The starting design is a 69-residue minibinder whose three helices lie against a largely helical surface of an rRNA biogenesis protein from Mesangiospermae.

Target: MAFMLSLADVENARSIAERTLKTINICEETEKLNIWVAYFNLENEYGNPPEEAVQKIFQRALPYCEPKNAHERTEQPKLADDLLNKMIRKFKHSCKAWLRQIQWLLKQNRDEVQSVVKRAVLCLPQHKHIKFLSQTAILEFKCWVPDRG

Starting binder: PLSPRERERERERERAYLEARARLLVLRFNFAFENADPDAFDADDDGEGGIEIARLLDEALEVLFSIAS

Computed backbone of the complex, before any changes:
Amino acid sequence: MAFMLSLADVENARSIAERTLKTINICEETEKLNIWVAYFNLENEYGNPPEEAVQKIFQRALPYCEPKNAHERTEQPKLADDLLNKMIRKFKHSCKAWLRQIQWLLKQNRDEVQSVVKRAVLCLPQHKHIKFLSQTAILEFKCWVPDRG
Amino acid sequence: PLSPRERERERERERAYLEARARLLVLRFNFAFENADPDAFDADDDGEGGIEIARLLDEALEVLFSIAS
Repeated sequence: MAFMLSLADVENARSIAERTLKTINICEETEKLNIWVAYFNLENEYGNPPEEAVQKIFQRALPYCEPKNAHERTEQPKLADDLLNKMIRKFKHSCKAWLRQIQWLLKQNRDEVQSVVKRAVLCLPQHKHIKFLSQTAILEFKCWVPDRG
Repeated sequence: PLSPRERERERERERAYLEARARLLVLRFNFAFENADPDAFDADDDGEGGIEIARLLDEALEVLFSIAS
């Protein structure tokens, strides 16, 4: 765990990542992204300096997912909204998807929590209703207690 | 021990790392999501877990939630 890689080991890891990225064909985009993530983590730990190294890796990885990387601060609330909306549209029977949506709305202090709860109950199978409602109540309690100060 | 200036630089680096990691995790999730079987995720409540999509979602949301707080 506290084992530090030598400089030669770090350089070997960089070389392997670069060769792997060059040899993976286009059909294996999931594999390429996994290599990019591993490379990102390597530079975060052993980069010199780490912040510049990870930024360079990120910039190189961006074109593989977005034809236009608008460096406009992709608003993190908007990204989470998009992910969660996609999830509940495709997986409307999943408690986990709806609870993540509820948790996110509570963190944003948004008014639509109750309307989303009602919609979730309409979409979820009946045998999941008690679990969903009880976990929603726990989430609301946690958010109300700190915020009510 | 870190100086106040070094601690502030560490915070900015951590934030930049989290934002970059979030984008990469969203990328990986989106790729898997477009290929996912709609029925595969309904079993995420079974306790066996193991749906790749559920794991990818949780990883991305965990980082996005930490950035938003």

The binder's first helix runs from target Phe40 and Phe58 to Met87 and Lys90. Its second meets the target loop around Phe91, and its third lies along target Ala80, Leu84 and Trp104. Structures and effects on binding are all computed, not measured. Each trial edits the reference, meaning the best design so far.

## Trial 1

Q: What does Asp58Gly do in the third helix?

A: It is predicted to bind more weakly and is dropped. No reliable pose emerges, but glycine cannot keep the aspartate's salt bridges to target Lys96 and Arg100, and may loosen the helix.

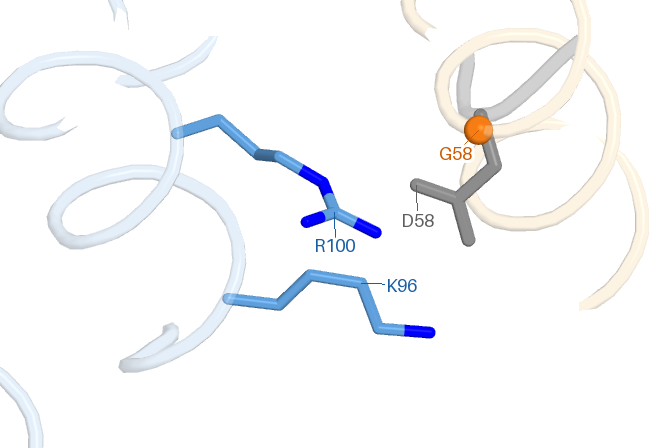
Asp58Gly, with the old side chain gray, the new residue orange, and target Lys96 and Arg100 blue. In every panel, a dashed line is a polar contact in that particular model; some don't hold up in repeat predictions, and the text doesn't count them.

## Trial 2

Q: How do Leu57Val and Leu61Tyr fare in the same helix?

A: The pair is expected to bind more weakly, so the reference stands. The leucines touched target Met87, Leu84 and Arg100. A shorter valine and a bulky tyrosine may fit poorly there, though their placement is uncertain.

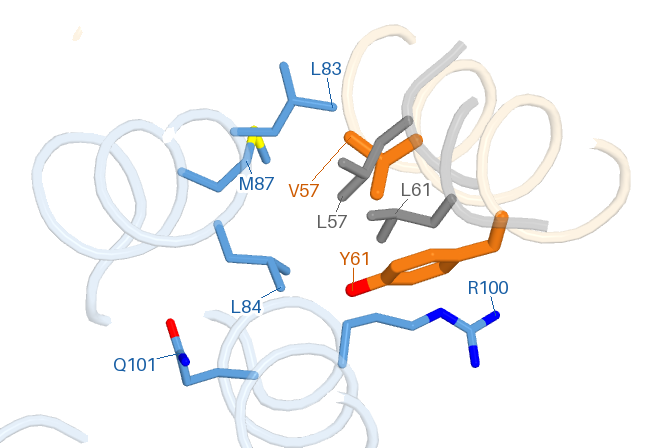
Leu57Val and Leu61Tyr near target Leu84, Met87 and Arg100.

## Trial 3

Q: What follows from Phe41Leu in the second helix?

A: Predicted to bind more tightly, this becomes the reference. Leucine keeps target Phe91 and Ser94 but releases Met87, while the first helix gains target Asn44, Pro67 and Lys68. The smaller side chain may let the whole binder settle differently.

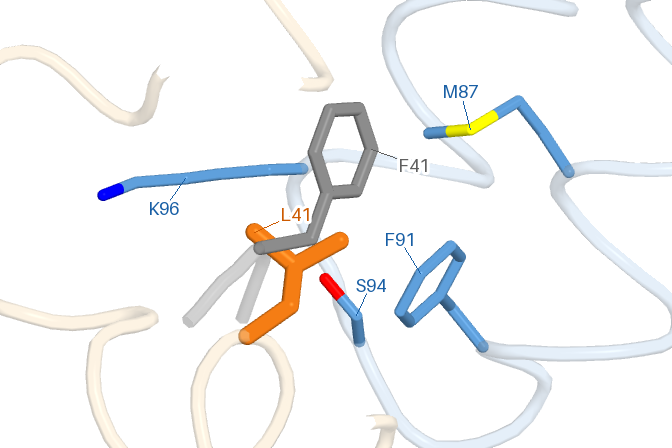
Phe41Leu beside target Met87, Phe91 and Ser94.

## Trial 4

Q: What about three new aromatics, Glu19Tyr, Leu27Tyr and Leu61Phe?

A: The variant is predicted to bind far more weakly and is discarded. Binder Glu19 met target Arg73 and Gln76, Leu27 met Val37 and Phe40, and Leu61 met Ala80 and Leu84. Crowding is plausible, but no dependable structure shows it.

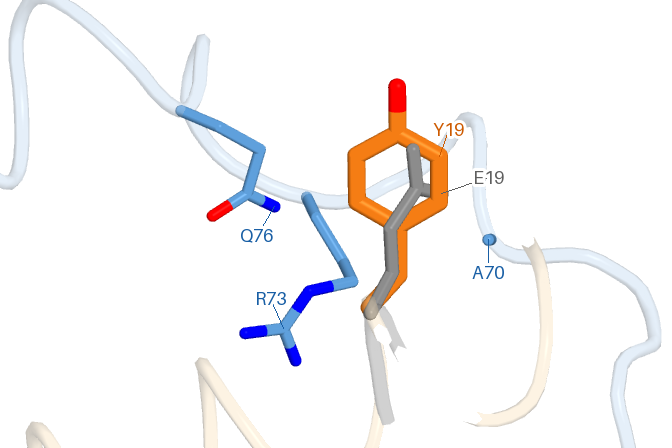
Glu19Tyr near target Arg73 and Gln76.

## Trial 5

Q: How do Glu14Asn, Asp45Phe and Leu64Phe act together?

A: Far weaker binding is predicted, and none is kept. The pose is unresolved. Phenylalanine cannot reproduce binder Asp45's hydrogen bond to target Ser94 or salt bridge to Lys128, a likely cost, although the edits are not separated.

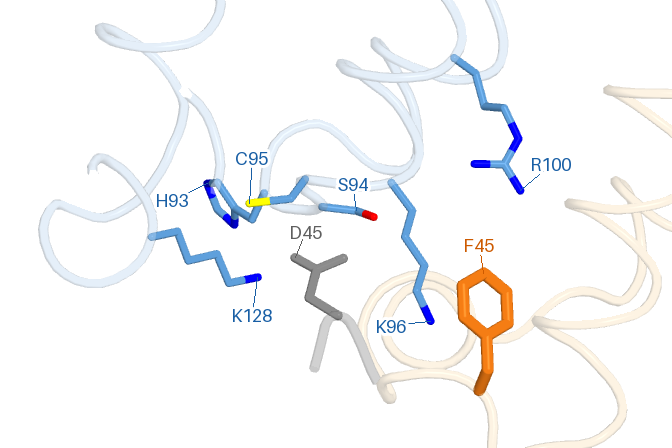
Asp45Phe among target Ser94, Cys95 and Lys128.

## Trial 6

Q: What comes of Glu14Arg, Pro38Thr and Leu61Phe?

A: This set is modelled to bind more weakly, leaving the reference unchanged. Binder Arg14 finds no steady partner, Thr38 loses target Phe91, and Phe61 trades target Ala80 and Leu84 for Arg100 and Trp104. The binder shifts, perhaps to accommodate the ring.

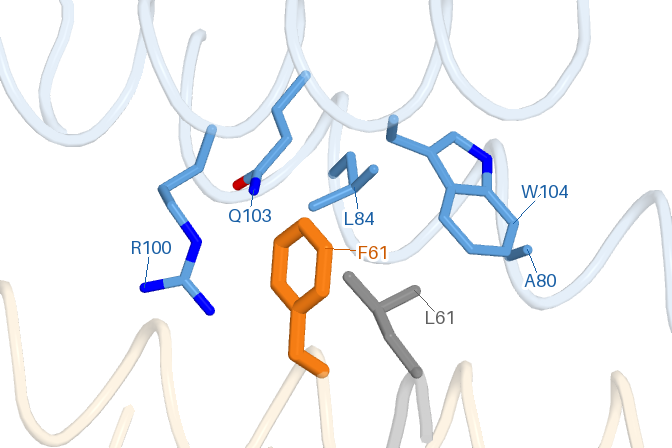
Leu61Phe with target Ala80, Leu84, Arg100 and Trp104.

## Trial 7

Q: Do Leu24Ile and Leu27Phe in the first helix alter binding?

A: Predicted binding is about the same, and neither is adopted. Position 27 still touches target Val37 and Phe40. Position 24 keeps target Phe58 and exchanges Leu33 and Cys65 for Phe40, suggesting that this hydrophobic patch accepts several shapes.

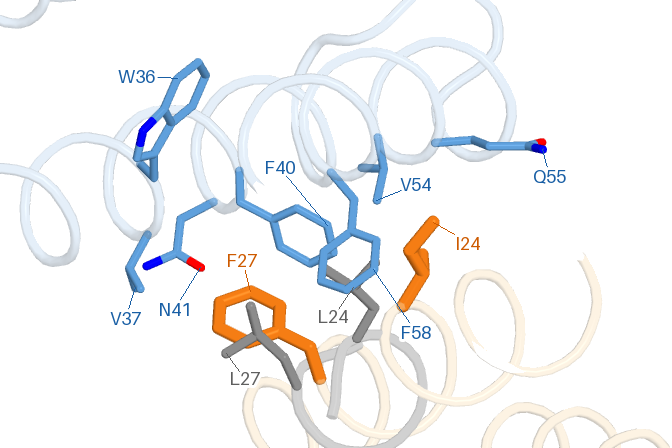
Leu24Ile and Leu27Phe near target Val37, Phe40 and Phe58.

## Trial 8

Q: What is the effect of Glu19Leu, Arg23Tyr and Asp45Asn?

A: They are predicted to bind more weakly and are set aside. Binder Leu19 trades target Arg73 for Pro67, and Tyr23 trades Leu33 for Leu79. Neutral Asn45 only grazes target Lys96, losing the aspartate's hydrogen bonds and salt bridge, so charge probably matters here.

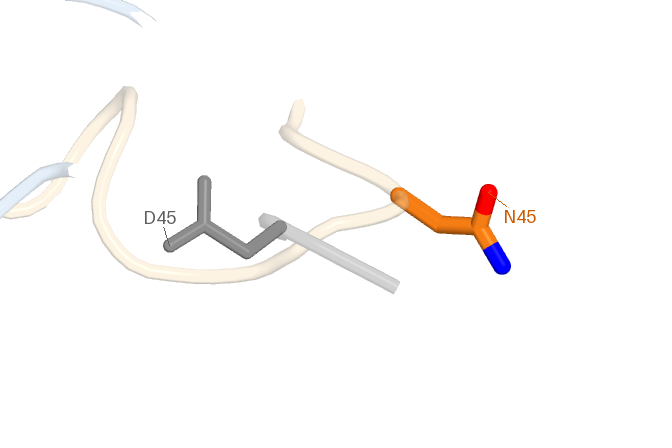
Asp45Asn, with no target residue close enough to draw.

## Trial 9

Q: Where do Arg21Lys, Ile53Val and Leu64Phe lead?

A: To a new reference, predicted to bind more tightly. Binder positions 21 and 53 keep target Leu62 and Phe91, respectively. Phe64 retains target Gln76, Leu79 and Ala80 and also reaches Trp104. That aromatic contact may help, though no edit is tested alone.

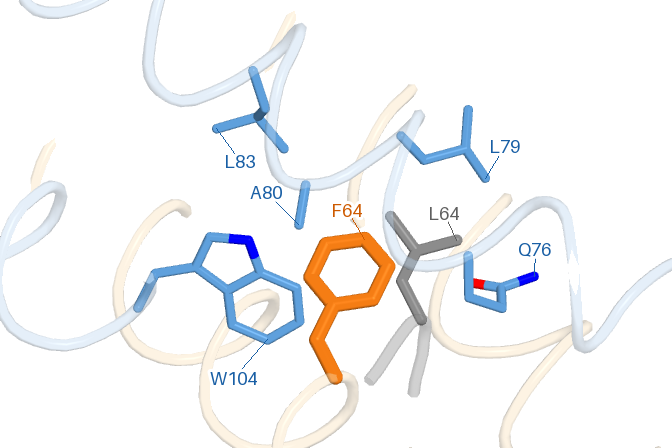
Leu64Phe beside target Leu79, Ala80 and Trp104.

## Trial 10

Q: What happens with Ala20Ile and Leu61Ile?

A: Computed binding is weaker, so the pair is dropped. Binder Ile20 moves from target Cys65 to Phe40 and Phe58, while Ile61 keeps Leu84 but loses Arg100. Lost first-helix contacts with target Arg73 and Leu62 may contribute.

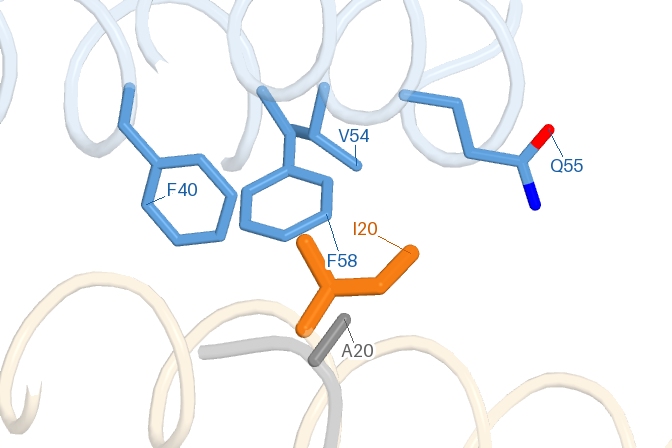
Ala20Ile near target Phe40 and Phe58.

## Trial 11

Q: How does Arg28Met combine with the reversions Leu41Phe and Phe64Leu?

A: The result is predicted to bind far more weakly, and the reference stays. The binder shifts: Met28 meets target Val37 instead of Phe40, Phe41 loses target Ser94, and Leu64 loses Trp104. This agrees with trials 3 and 9 without singling out a cause.

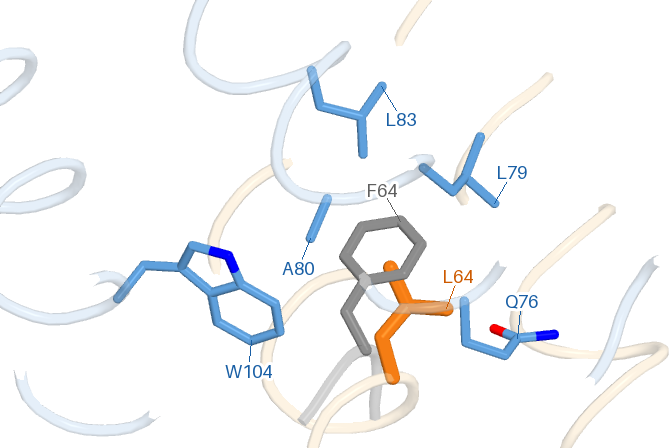
Phe64Leu with target Leu79, Ala80 and Trp104.

## Trial 12

Q: What do Arg23Pro and Ala54Leu do, both within helices?

A: Together they are expected to bind more tightly, and both are carried forward. Binder Pro23 touches target Cys65 instead of Leu33. Leu54 reaches target Lys96 and Arg100, where alanine had no lasting contact. The added packing may outweigh the strain proline usually puts on a helix, or proline may itself help.

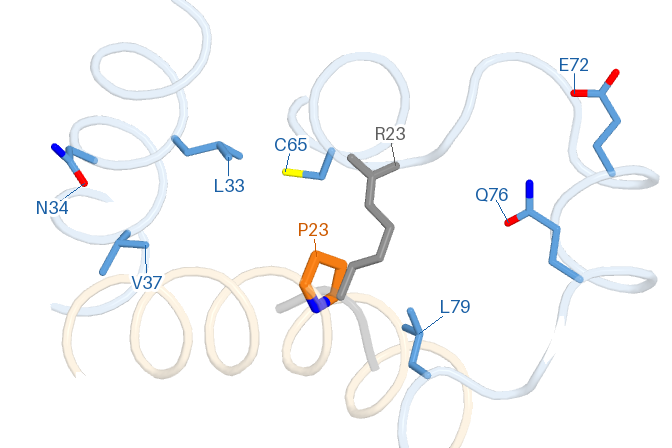
Arg23Pro near target Leu33 and Cys65.

## Trial 13

Q: Does Pro38Asp in the second helix make a difference?

A: Predicted binding hardly moves, so proline stays. Aspartate only brushes target Lys90 and Phe91, against which proline rested. The thinner contacts do not explain the even outcome.

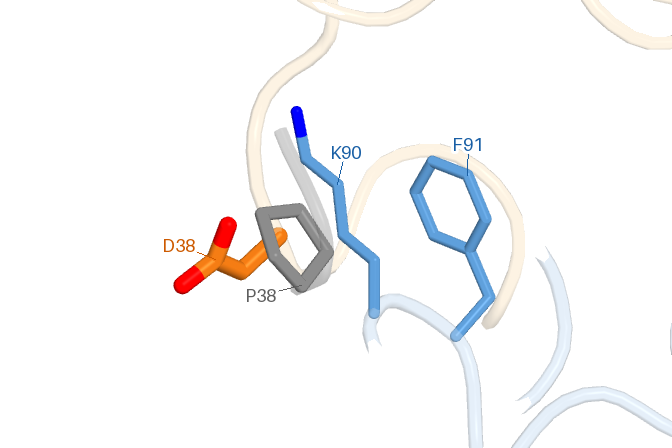
Pro38Asp beside target Lys90 and Phe91.

## Trial 14

Q: How does the third helix take Leu57Gly, Ala60Ser and Phe64Gly?

A: The variant is computed to bind far more weakly and is rejected. It cannot be placed reliably. Binder Ala60 only skimmed target Leu83, but Leu57 and Phe64 covered a surface including target Leu79, Leu84, Met87 and Trp104. Glycines remove that cover and probably destabilize the helix.

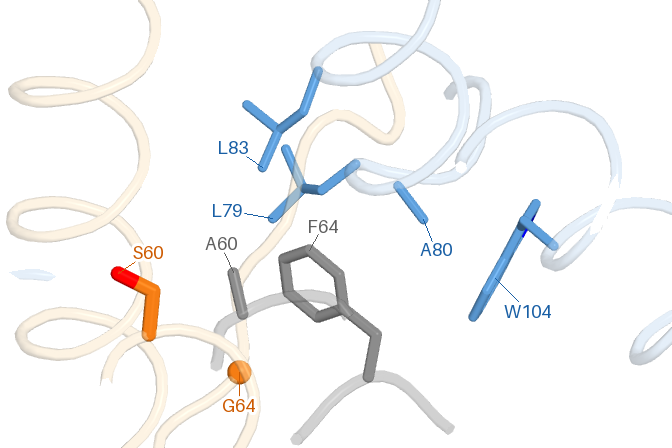
Phe64Gly and Ala60Ser near target Leu79, Leu83 and Trp104.

## Trial 15

Q: What does Asp45Glu change?

A: Predicted binding is essentially preserved, and aspartate remains. Glutamate keeps the salt bridge to target Lys128 and hydrogen bonds to Ser94, Cys95 and Lys131, though not Lys96. Alongside trials 5 and 8, this suggests that charge matters more than length.

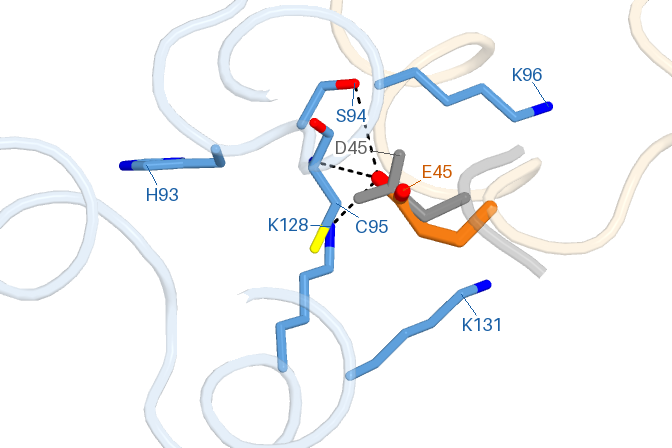
Asp45Glu among target Ser94, Cys95, Lys128 and Lys131.

## Trial 16

Q: What results from Asp37Thr in a loop and Val53His in the third helix?

A: Neither is kept, as the pair is predicted to bind far more weakly. Binder Asp37 scarcely reached target Phe91, whereas Val53 rested on Met87. Polar histidine may suit that greasy spot poorly, but the pose is uncertain.

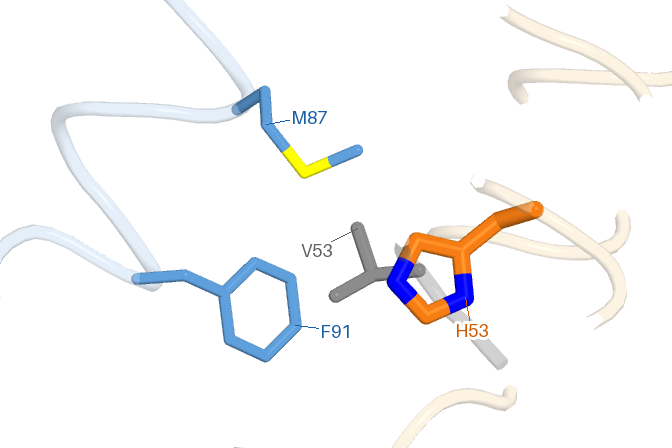
Val53His beside target Met87 and Phe91.

## Trial 17

Q: How do Phe29Tyr and Asp44Glu compare with the reference?

A: They are modelled to bind more weakly and are dropped. Binder Tyr29 keeps target Leu83 but loses Met87. Glu44 retains a backbone hydrogen bond to target Lys96 but loses the salt bridge. Either loss could matter.

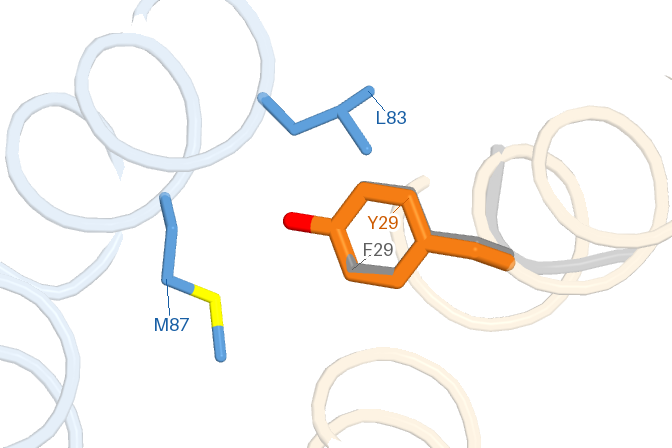
Phe29Tyr near target Leu83 and Met87.

## Trial 18

Q: What about Glu19Met with Leu61Ile?

A: This pair is predicted to bind more tightly and becomes the reference. Binder Met19 lies against target Glu72, where glutamate only grazed Arg73, and Ile61 keeps target Ala80, Leu84 and Trp104. Removing an acid near Glu72 may help. Leu61Ile also appeared in trial 10, so its own contribution is unclear.

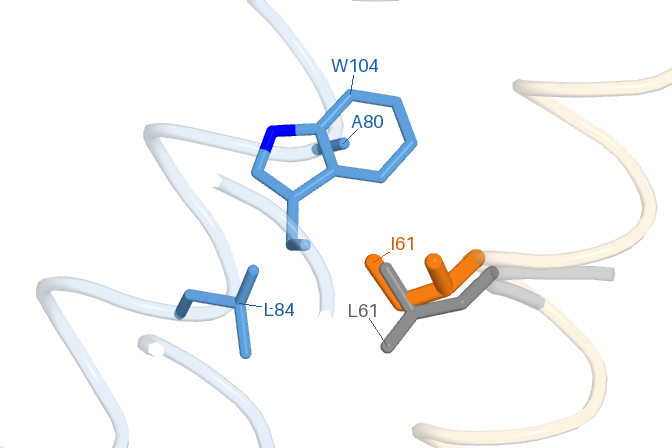
Leu61Ile with target Ala80, Leu84 and Trp104.

## Trial 19

Q: What does Ala20Ile do alone?

A: Expected binding is about level, so alanine stays. It lightly touched target Phe58 and Pro67, whereas isoleucine sits against Phe40, Phe58, Ala61 and Cys65. The contacts do not explain why the extra packing brings no gain.

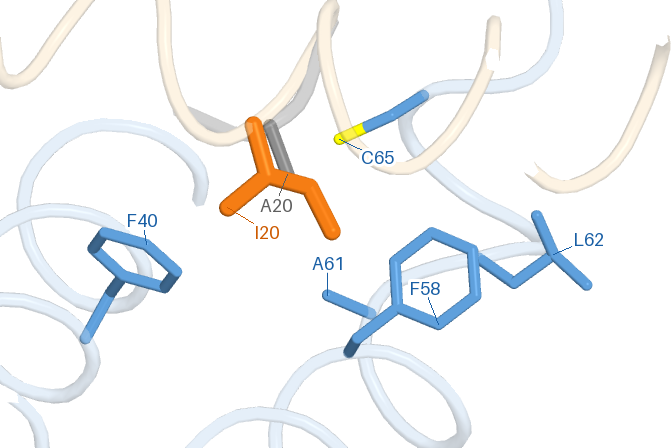
Ala20Ile among target Phe40, Phe58, Ala61 and Cys65.

## What the target wants

The best design, from trial 18, carries Glu19Met, Arg21Lys, Arg23Pro, Phe41Leu, Ile53Val, Ala54Leu, Leu61Ile and Leu64Phe. It is predicted to bind far more tightly than the start, with a confidently modelled interface.

Final binder: PLSPRERERERERERAYLMAKAPLLVLRFNFAFENADPDALDADDDGEGGIEVLRLLDEAIEVFFSIAS

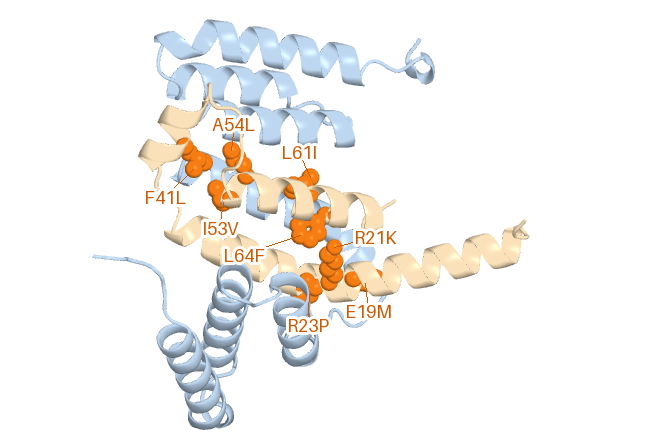
The final complex, with the target pale blue, the binder pale orange and changed side chains as orange spheres.

The predictions favor a hydrophobic face at binder positions 53, 54, 57, 61 and 64, covering the target from Leu79 to Met87 and reaching Arg100 and Trp104, with a ring at 64 and aliphatic side chains at the others. Binder Phe29 and Phe33 flank target Met87, and leucine is preferred to phenylalanine at 41, against target Phe91. Hydrophobic residues at binder positions 20, 24 and 27 allow some variation in shape.

The predictions also favor acids facing the target's basic residues: aspartate or glutamate at binder position 45 for Lys128, and aspartates at 44 and 58 for Lys96 and Arg100. Mostly on the evidence of combined edits, they discourage removing these charges, putting glycine in the third helix, or placing histidine at 53 or an aromatic ring at 61.